Q: The target is the poly-beta-hydroxybutyrate-responsive repressor from Rubrobacteraceae: MPPKVEARPKNWLEAVVLASLREQESYGYELMRRLTRFGAEATNPGTLYRTLRRMEREGWCTSEWETSKGGPARRRYSLTAAGEAYLDLWIAALEDYQRHVDALFNLYAGERS

The starting antibody Fv, numbered sequentially along each chain, is: VH: QVQLQESGPGLVKPSETLSLTCTVSGGSISSRDNAWTWIRQSPGKGLEWIGHIDYGGITNYNPSLKSRLTISIDTSKTQFSLKLSSVTAADTAIYYCVREDYLLGALIWGQGTMVTVSS VL: DIQMTQSPSSLSASVGDRVTITCQASQDIDDWLNWYQQKPGKAPKLLIYDANRLQTGVPSRFSGSGSGTDFTFTISSLQPEDIATYFCQHGKSLPYAFGGGTKVEIK

Here is the predicted structure of the unmutated complex.
Amino acid sequence: MPPKVEARPKNWLEAVVLASLREQESYGYELMRRLTRFGAEATNPGTLYRTLRRMEREGWCTSEWETSKGGPARRRYSLTAAGEAYLDLWIAALEDYQRHVDALFNLYAGERS
Amino acid sequence: QVQLQESGPGLVKPSETLSLTCTVSGGSISSRDNAWTWIRQSPGKGLEWIGHIDYGGITNYNPSLKSRLTISIDTSKTQFSLKLSSVTAADTAIYYCVREDYLLGALIWGQGTMVTVSS
Amino acid sequence: DIQMTQSPSSLSASVGDRVTITCQASQDIDDWLNWYQQKPGKAPKLLIYDANRLQTGVPSRFSGSGSGTDFTFTISSLQPEDIATYFCQHGKSLPYAFGGGTKVEIK
Repeated sequence: MPPKVEARPKNWLEAVVLASLREQESYGYELMRRLTRFGAEATNPGTLYRTLRRMEREGWCTSEWETSKGGPARRRYSLTAAGEAYLDLWIAALEDYQRHVDALFNLYAGERS
Repeated sequence: QVQLQESGPGLVKPSETLSLTCTVSGGSISSRDNAWTWIRQSPGKGLEWIGHIDYGGITNYNPSLKSRLTISIDTSKTQFSLKLSSVTAADTAIYYCVREDYLLGALIWGQGTMVTVSS
Repeated sequence: DIQMTQSPSSLSASVGDRVTITCQASQDIDDWLNWYQQKPGKAPKLLIYDANRLQTGVPSRFSGSGSGTDFTFTISSLQPEDIATYFCQHGKSLPYAFGGGTKVEIK
């Protein structure tokens, strides 16, 4: 069996959740739908909710109960100032990494063949 | 407070289908923050996660049981159910219905019901 | 699939003793590990979630620690009502899996 290659940054789900919450406050199940556009694999709901709980404990997001019309109460998540700062660190690190990825692609494309 | 109660026959013959129902009371089965789960406990295998179903009907099954397993939900009756076909003595266990609470990240258990597979 | 190895399978201790139970996951599960207490004839009850978080209403003598693959559950001062079997459970990926359990008795 050929080896599998994982090219995704560690903790990619955190970065995607932070960016998604900066765009719009959301519920856990709505975040599930938005993850696919960022190459976050089929994440089961348990994984996403545990990530949200950890991020709230770190102070990067907050949540509160919201009354739902005709249905059960919903838990709404929103980004904090600390979460926005942490997202900025993520973006800076990813921009730096992108430069290294570009260099690798240039090396590959400029091979002497 | 959400309560879970298992019901179904306590004795099932080999090769037949084991069928259980869980009635959910004291709360809403329709919350998307939960998955409705079956777990069994036997002396041979200990605790074994069987599978779950969410409000929208999305299921995930333990690969070891998937070919014999159906879990379904009836939100109008506030119930979810388990069908396990072609049972053998290895399926003898206490069967629990369980609420997976995504917000908590943990399992909240029903009382359990004993199912014996015997001639 | 991720397997959980729990030890010991049983132990006896006196009232007031410190009790320690361990679980090892076959893969990195971060802090996605729960501990349950099961008394004879009863369903499991949640004590600890996310490796070290105490569930509401659970006495503070219960605690958990660890991350990655190695986890520890501790009863700081064993009480008679703590006679039970204790299980760990990972929530990293499906299917979830449980440790084999540790039966705790008073000697």

A: None of these binders has been made or tested, so every structure and binding effect is a prediction.

Q: Do heavy R32L, Y102D and L103T with light G91K disrupt association with the target?

A: Yes, predicted association is badly disrupted. In CDR-H3, heavy Y102 and L103 originally flank target Y49, and smaller, polar replacements may cover it poorly. No reliable pose emerges to check this.

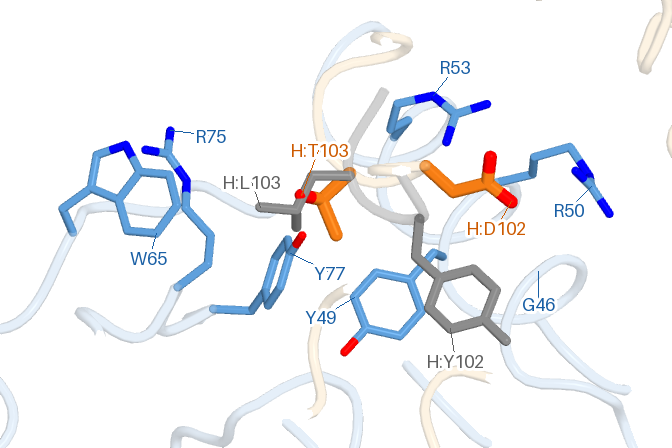
Heavy Y102D and L103T overlaid on the earlier pose near target Y49, R53 and W65, with old side chains gray, new ones orange and target residues blue. These views use one predicted model apiece and draw its polar contacts as dashes; the text counts only contacts that most of the models share.

Q: Compared with the running best, do heavy D33E and L107D with light R53K and K92Y improve binding?

A: No, predicted binding declines steeply. Heavy D33, in CDR-H1, starts out hydrogen-bonded to target Y49, but this candidate's placement is too uncertain to explain the loss.

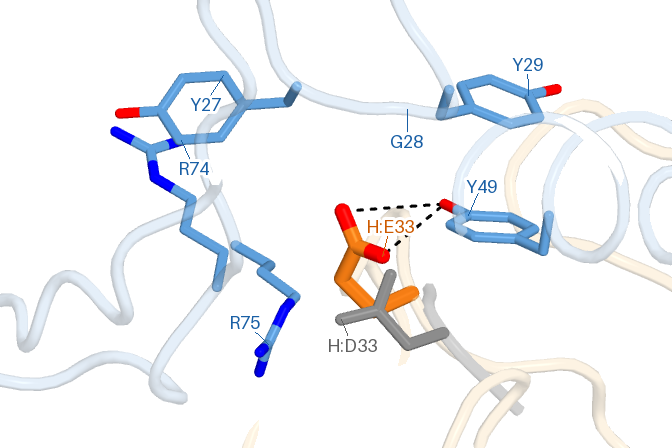
Heavy D33E near target Y49, R74 and R75.

Q: What is the effect of heavy G105R with light W32F, R53S and G91P?

A: Strongly negative, as modelled. Light W32, in CDR-L1, normally rests against target T47 and R50. Heavy R105 could be repelled by target R50 and R53, though no dependable pose supports that.

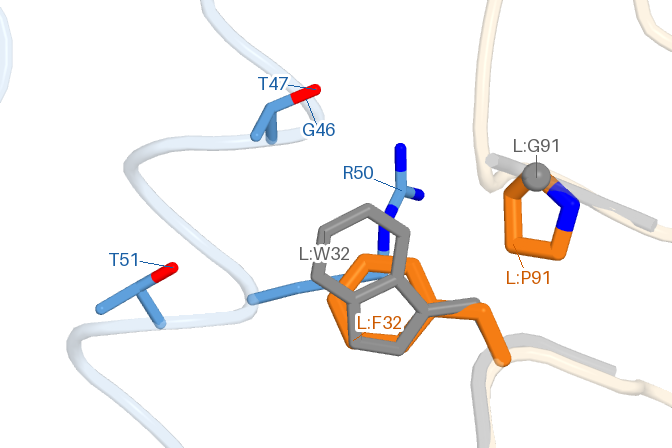
Light W32F and G91P overlaid on the earlier pose near target T47 and R50.

Q: Does the candidate with heavy S28Y and G105N plus light D50Y and R53D bind less well than the running best?

A: Yes, far less well in the prediction. Tyrosine cannot keep the salt bridges from light D50, in CDR-L2, to target R53 and R57. The new contacts are unclear.

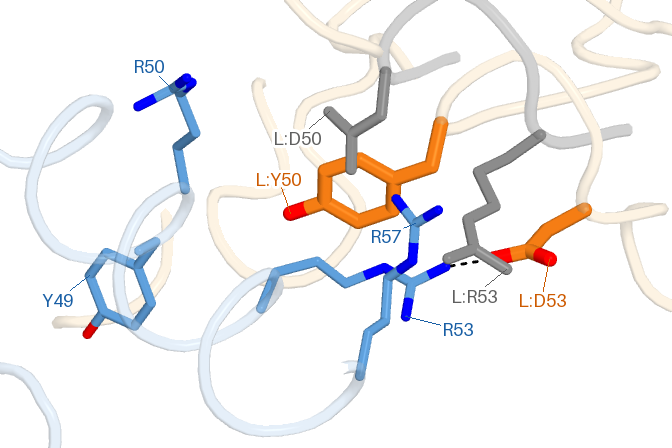
Light D50Y and R53D near target R53 and R57.

Q: Do heavy S28F, D33F and L104Y with light W32S disrupt association?

A: Yes, computed association weakens. Heavy F33 reaches target W65 and R75 but gives up the hydrogen bond to target Y49, while light S32 loses tryptophan's packing. The losses seem to outweigh the gain.

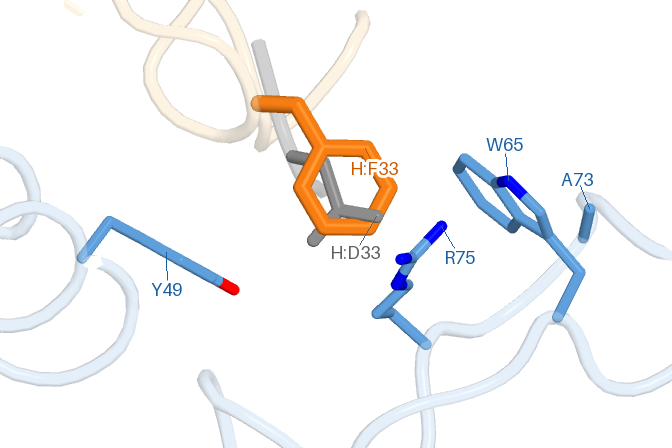
Heavy D33F near target Y49, W65 and R75.

Q: Is binding improved by heavy S31D, R32G, D33F and L104F?

A: No, it is predicted to fall sharply. Three consecutive CDR-H1 residues that meet target P72, Y29 and Y49 change together, and no credible pose remains to separate their effects.

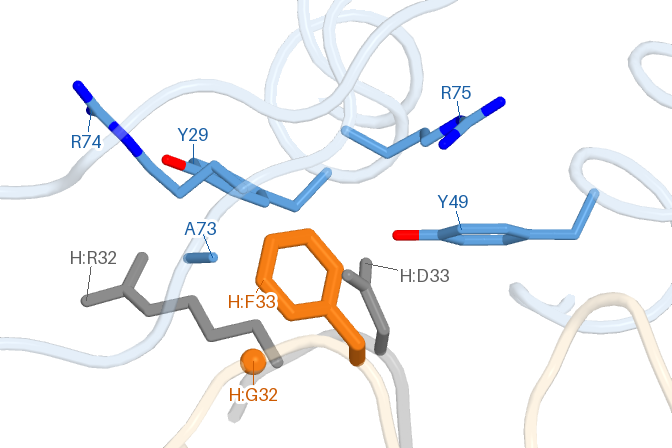
Heavy D33F and R32G overlaid on the earlier pose near target Y29 and Y49.

Q: How do heavy R32E, D33E, G56E and L103A affect binding?

A: Positively, in the prediction, making this the running best. Heavy R32 only packed against target Y29. Heavy E32 adds a salt bridge to target R74 and hydrogen bonds to target Y29, Y49 and A73, each involving backbone. Heavy E33 pairs with R75 on the same target strand, and heavy E56, in CDR-H2, with helical target R33. Heavy A103 gives up target W65 and R75, which heavy E33 now touches. Matching acids to arginines probably helps, although no mutation is isolated.

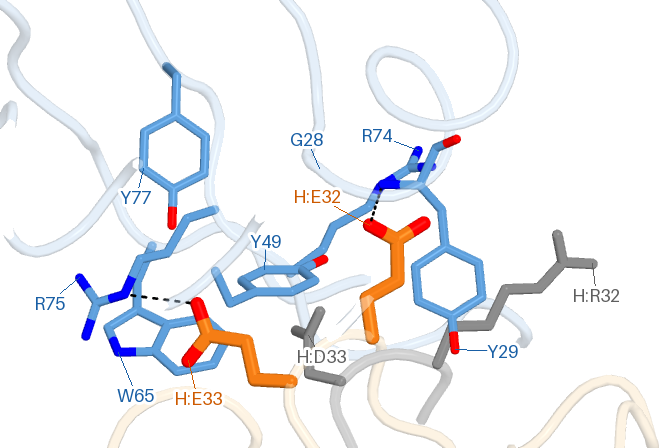
Heavy R32E and D33E near target Y29, R74 and R75.

Q: With those four carried forward, do heavy S30R, E33D and Y102L plus light W32H bind less well?

A: Yes, much less well, as computed. The mutations shorten the acid facing target R75 and replace the large rings against target Y49 and R50. The pose is too doubtful to assign blame.

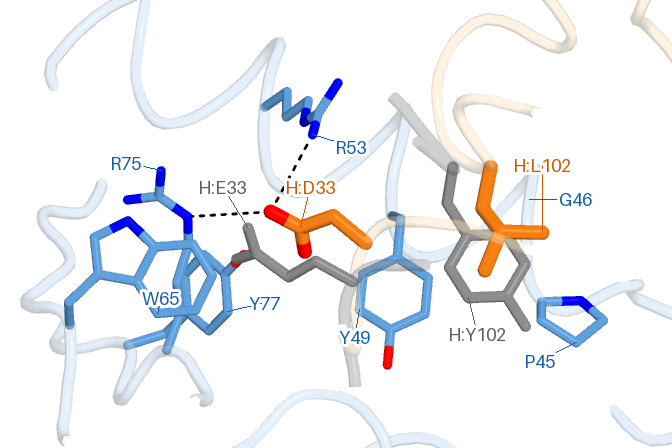
Heavy E33D and Y102L near target P45, Y49 and R75.

Q: Is association disrupted by heavy S31A, Y102T and A103N with light L94V?

A: Yes, severely in the model. Threonine may be too small to replace heavy Y102 across helical target P45, G46 and Y49, but no trustworthy pose shows this.

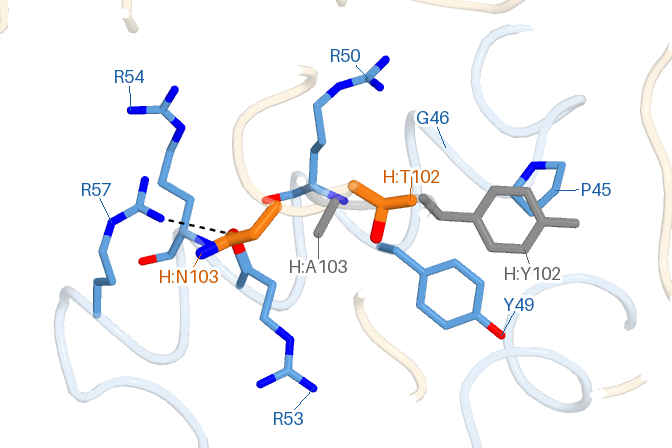
Heavy Y102T and A103N near target P45, G46 and Y49.

Q: Do heavy S30M and A103S with light W32L and Y49Q improve on the running best?

A: No, predicted binding declines. Heavy M30 keeps the backbone bond to target A73 but leaves target P72. Light L32 retains target R50 but loses T47, and light D50's salt bridge disappears. Thinner coverage may be the cost.

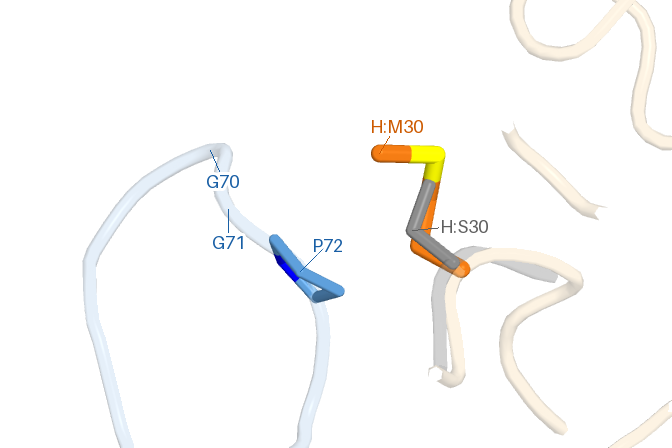
Heavy S30M near target G70, G71 and P72.

Q: What is the effect of heavy S31D, E33D, Y102N and L104I?

A: Negative, by prediction. Heavy D33 still pairs with target R75, but heavy N102 keeps only target Y49, losing P45 and G46. Heavy E32 also slips off target Y29 and P72, suggesting a poorer fit for both loops.

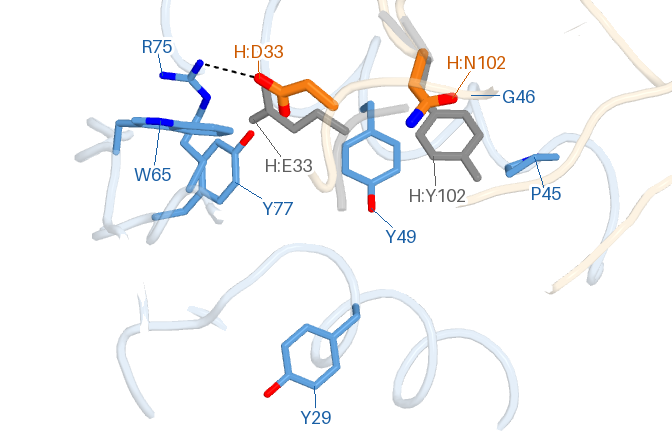
Heavy Y102N and E33D near target P45, Y49 and R75.

Q: Does the candidate with heavy E33D and Y102F plus light R53N and K92G bind less well?

A: Yes, modelled binding is far weaker. Heavy F102 preserves the ring packing, but heavy D33 trades the target R75 salt bridge for a hydrogen bond to target Y49. Heavy S30 loses its backbone bond to target A73. New light-chain salt bridges apparently cannot compensate.

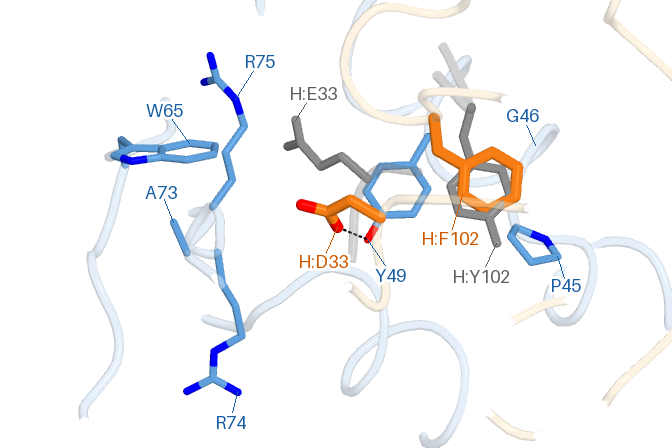
Heavy Y102F and E33D near target G46, Y49 and R75.

Q: Do heavy E32Y, E33R and E56F with light D50L disrupt association?

A: Yes, predicted association suffers greatly. Four acids that paired with target arginines vanish, and one becomes positive. Charge mismatch is plausible, though no clear pose emerges.

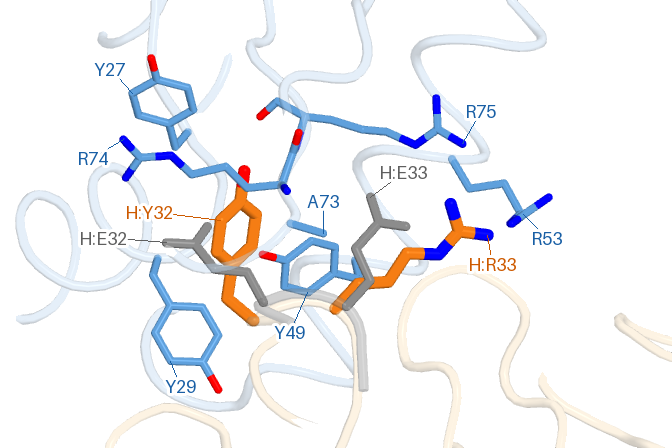
Heavy E32Y and E33R overlaid on the earlier pose near target R74 and R75.

Q: Against the running best, do heavy S31V, E32D and Y102M with light L94F improve binding?

A: No, predicted binding is about level, so the running best stays. Heavy D32 loses the target R74 salt bridge, and heavy M102 loses target G46. Gains may offset this: heavy V31 meets target W65, light F94 in CDR-L3 covers target N44 and P45, and heavy E33 pairs with target R53.

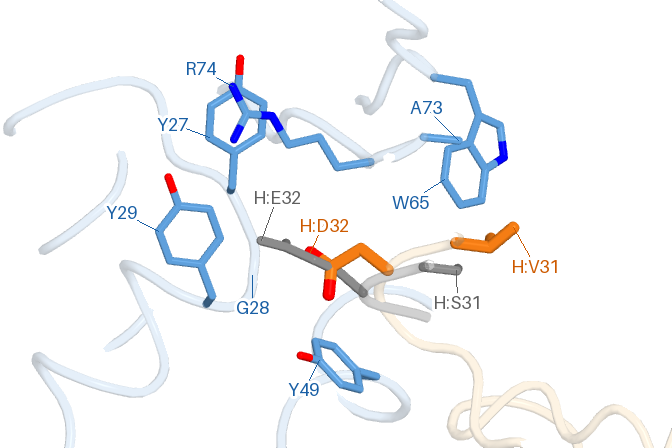
Heavy E32D and S31V near target W65, A73 and R74.

Q: What do heavy E32Q, Y55F and Y102M with light Y49F do to binding?

A: The computed effect is strongly negative. Neutral heavy Q32 loses the target R74 salt bridge and the backbone bond to target A73, while heavy F55 leaves target P72. The level candidate also had heavy M102 and lacked that bridge, so the loosened hold around target P72 and A73 may matter more.

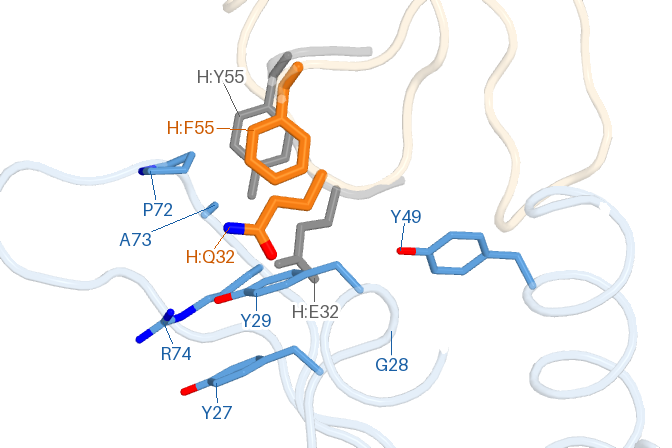
Heavy E32Q and Y55F near target P72, A73 and R74.

Q: Do heavy S30E, E32D and L104F with light R53L bind less well?

A: Yes, less well in the model. Heavy D32 keeps the target R74 salt bridge, but both backbone bonds to target A73 go, as does heavy D54's contact with target Y29. Charge alone seems insufficient.

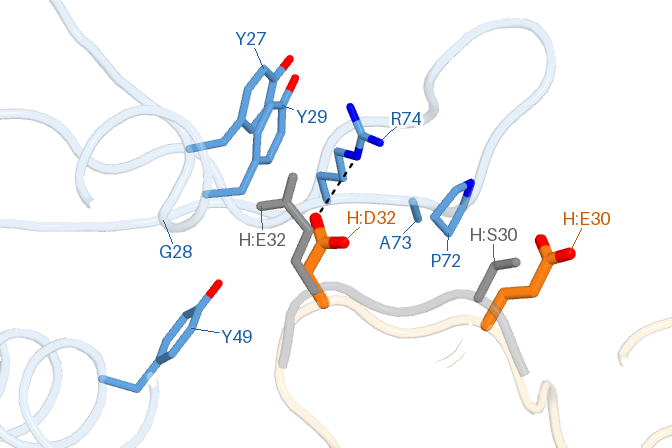
Heavy E32D and S30E near target Y29, A73 and R74.

Q: Do heavy E32S, E33D and A103G with light R53N disrupt association?

A: Yes, drastically, as predicted. Heavy S32 only grazes target Y29 and Y49, and heavy D33 hydrogen-bonds to target Y49 instead of pairing with R75. Losing both salt bridges and the bonds to target A73 probably unseats CDR-H1.

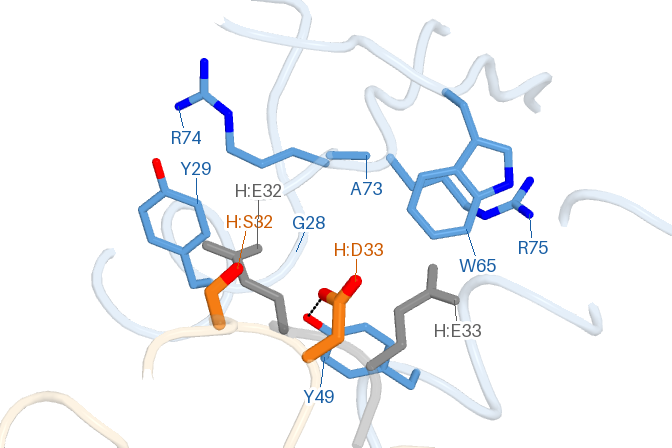
Heavy E32S and E33D near target Y49, R74 and R75.

Q: Do heavy S28P and Y102W with light R53Y and G91V improve binding?

A: Yes, predicted binding improves, giving a new running best. Heavy W102 keeps tyrosine's packing on target P45, G46 and Y49, though it loses a hydrogen bond to target Y29. Light Y53 lies against target R57 without arginine's like charge, and light V91 adds packing on target R50. Heavy P28 merely brushes target A73. Less repulsion and fuller packing may share the credit.

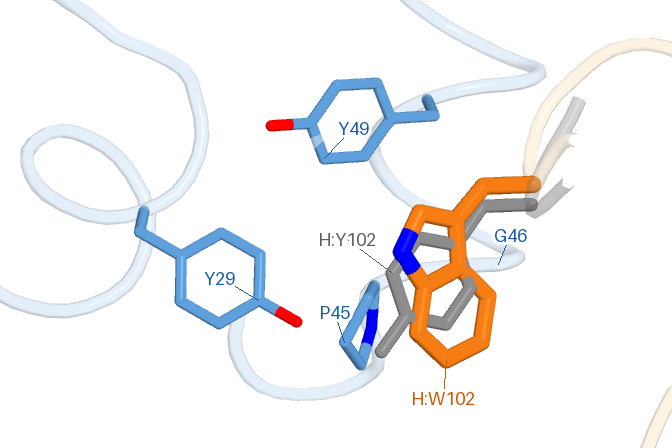
Heavy Y102W near target P45, G46 and Y49.

Q: Which design is best overall?

A: This last one, with a confidently modelled interface and far better predicted binding than the start. It carries heavy S28P, R32E, D33E, G56E, Y102W and L103A, plus light R53Y and G91V: VH: QVQLQESGPGLVKPSETLSLTCTVSGGPISSEENAWTWIRQSPGKGLEWIGHIDYEGITNYNPSLKSRLTISIDTSKTQFSLKLSSVTAADTAIYYCVREDWALGALIWGQGTMVTVSS VL: DIQMTQSPSSLSASVGDRVTITCQASQDIDDWLNWYQQKPGKAPKLLIYDANYLQTGVPSRFSGSGSGTDFTFTISSLQPEDIATYFCQHVKSLPYAFGGGTKVEIK

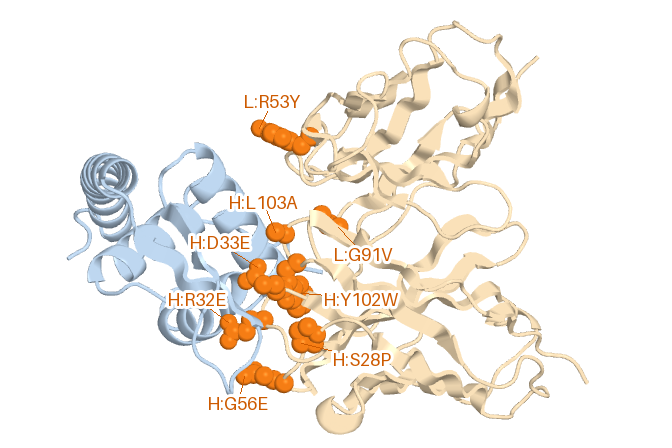
The final complex, with the target pale blue, the binder pale orange and changed side chains as orange spheres.

Q: What does this target want from a binder?

A: The predictions favor acids facing its arginines: glutamates at heavy 32, 33 and 56 for target R74, R75 and R33, and light D50 for target R57. They also favor backbone bonds from heavy 30 and 32 to target A73.

Large rings suit heavy 102, against target P45, G46 and Y49, and light 32, against target T47 and R50. Alanine suffices at heavy 103, while light Y53 and V91 add uncharged packing on target arginines.

Since mutations always come in groups, the cautions are inferences: avoid positive charges facing those arginines, removing the paired acids, shortening heavy E33, or shrinking heavy 102 or light W32 to small polar residues.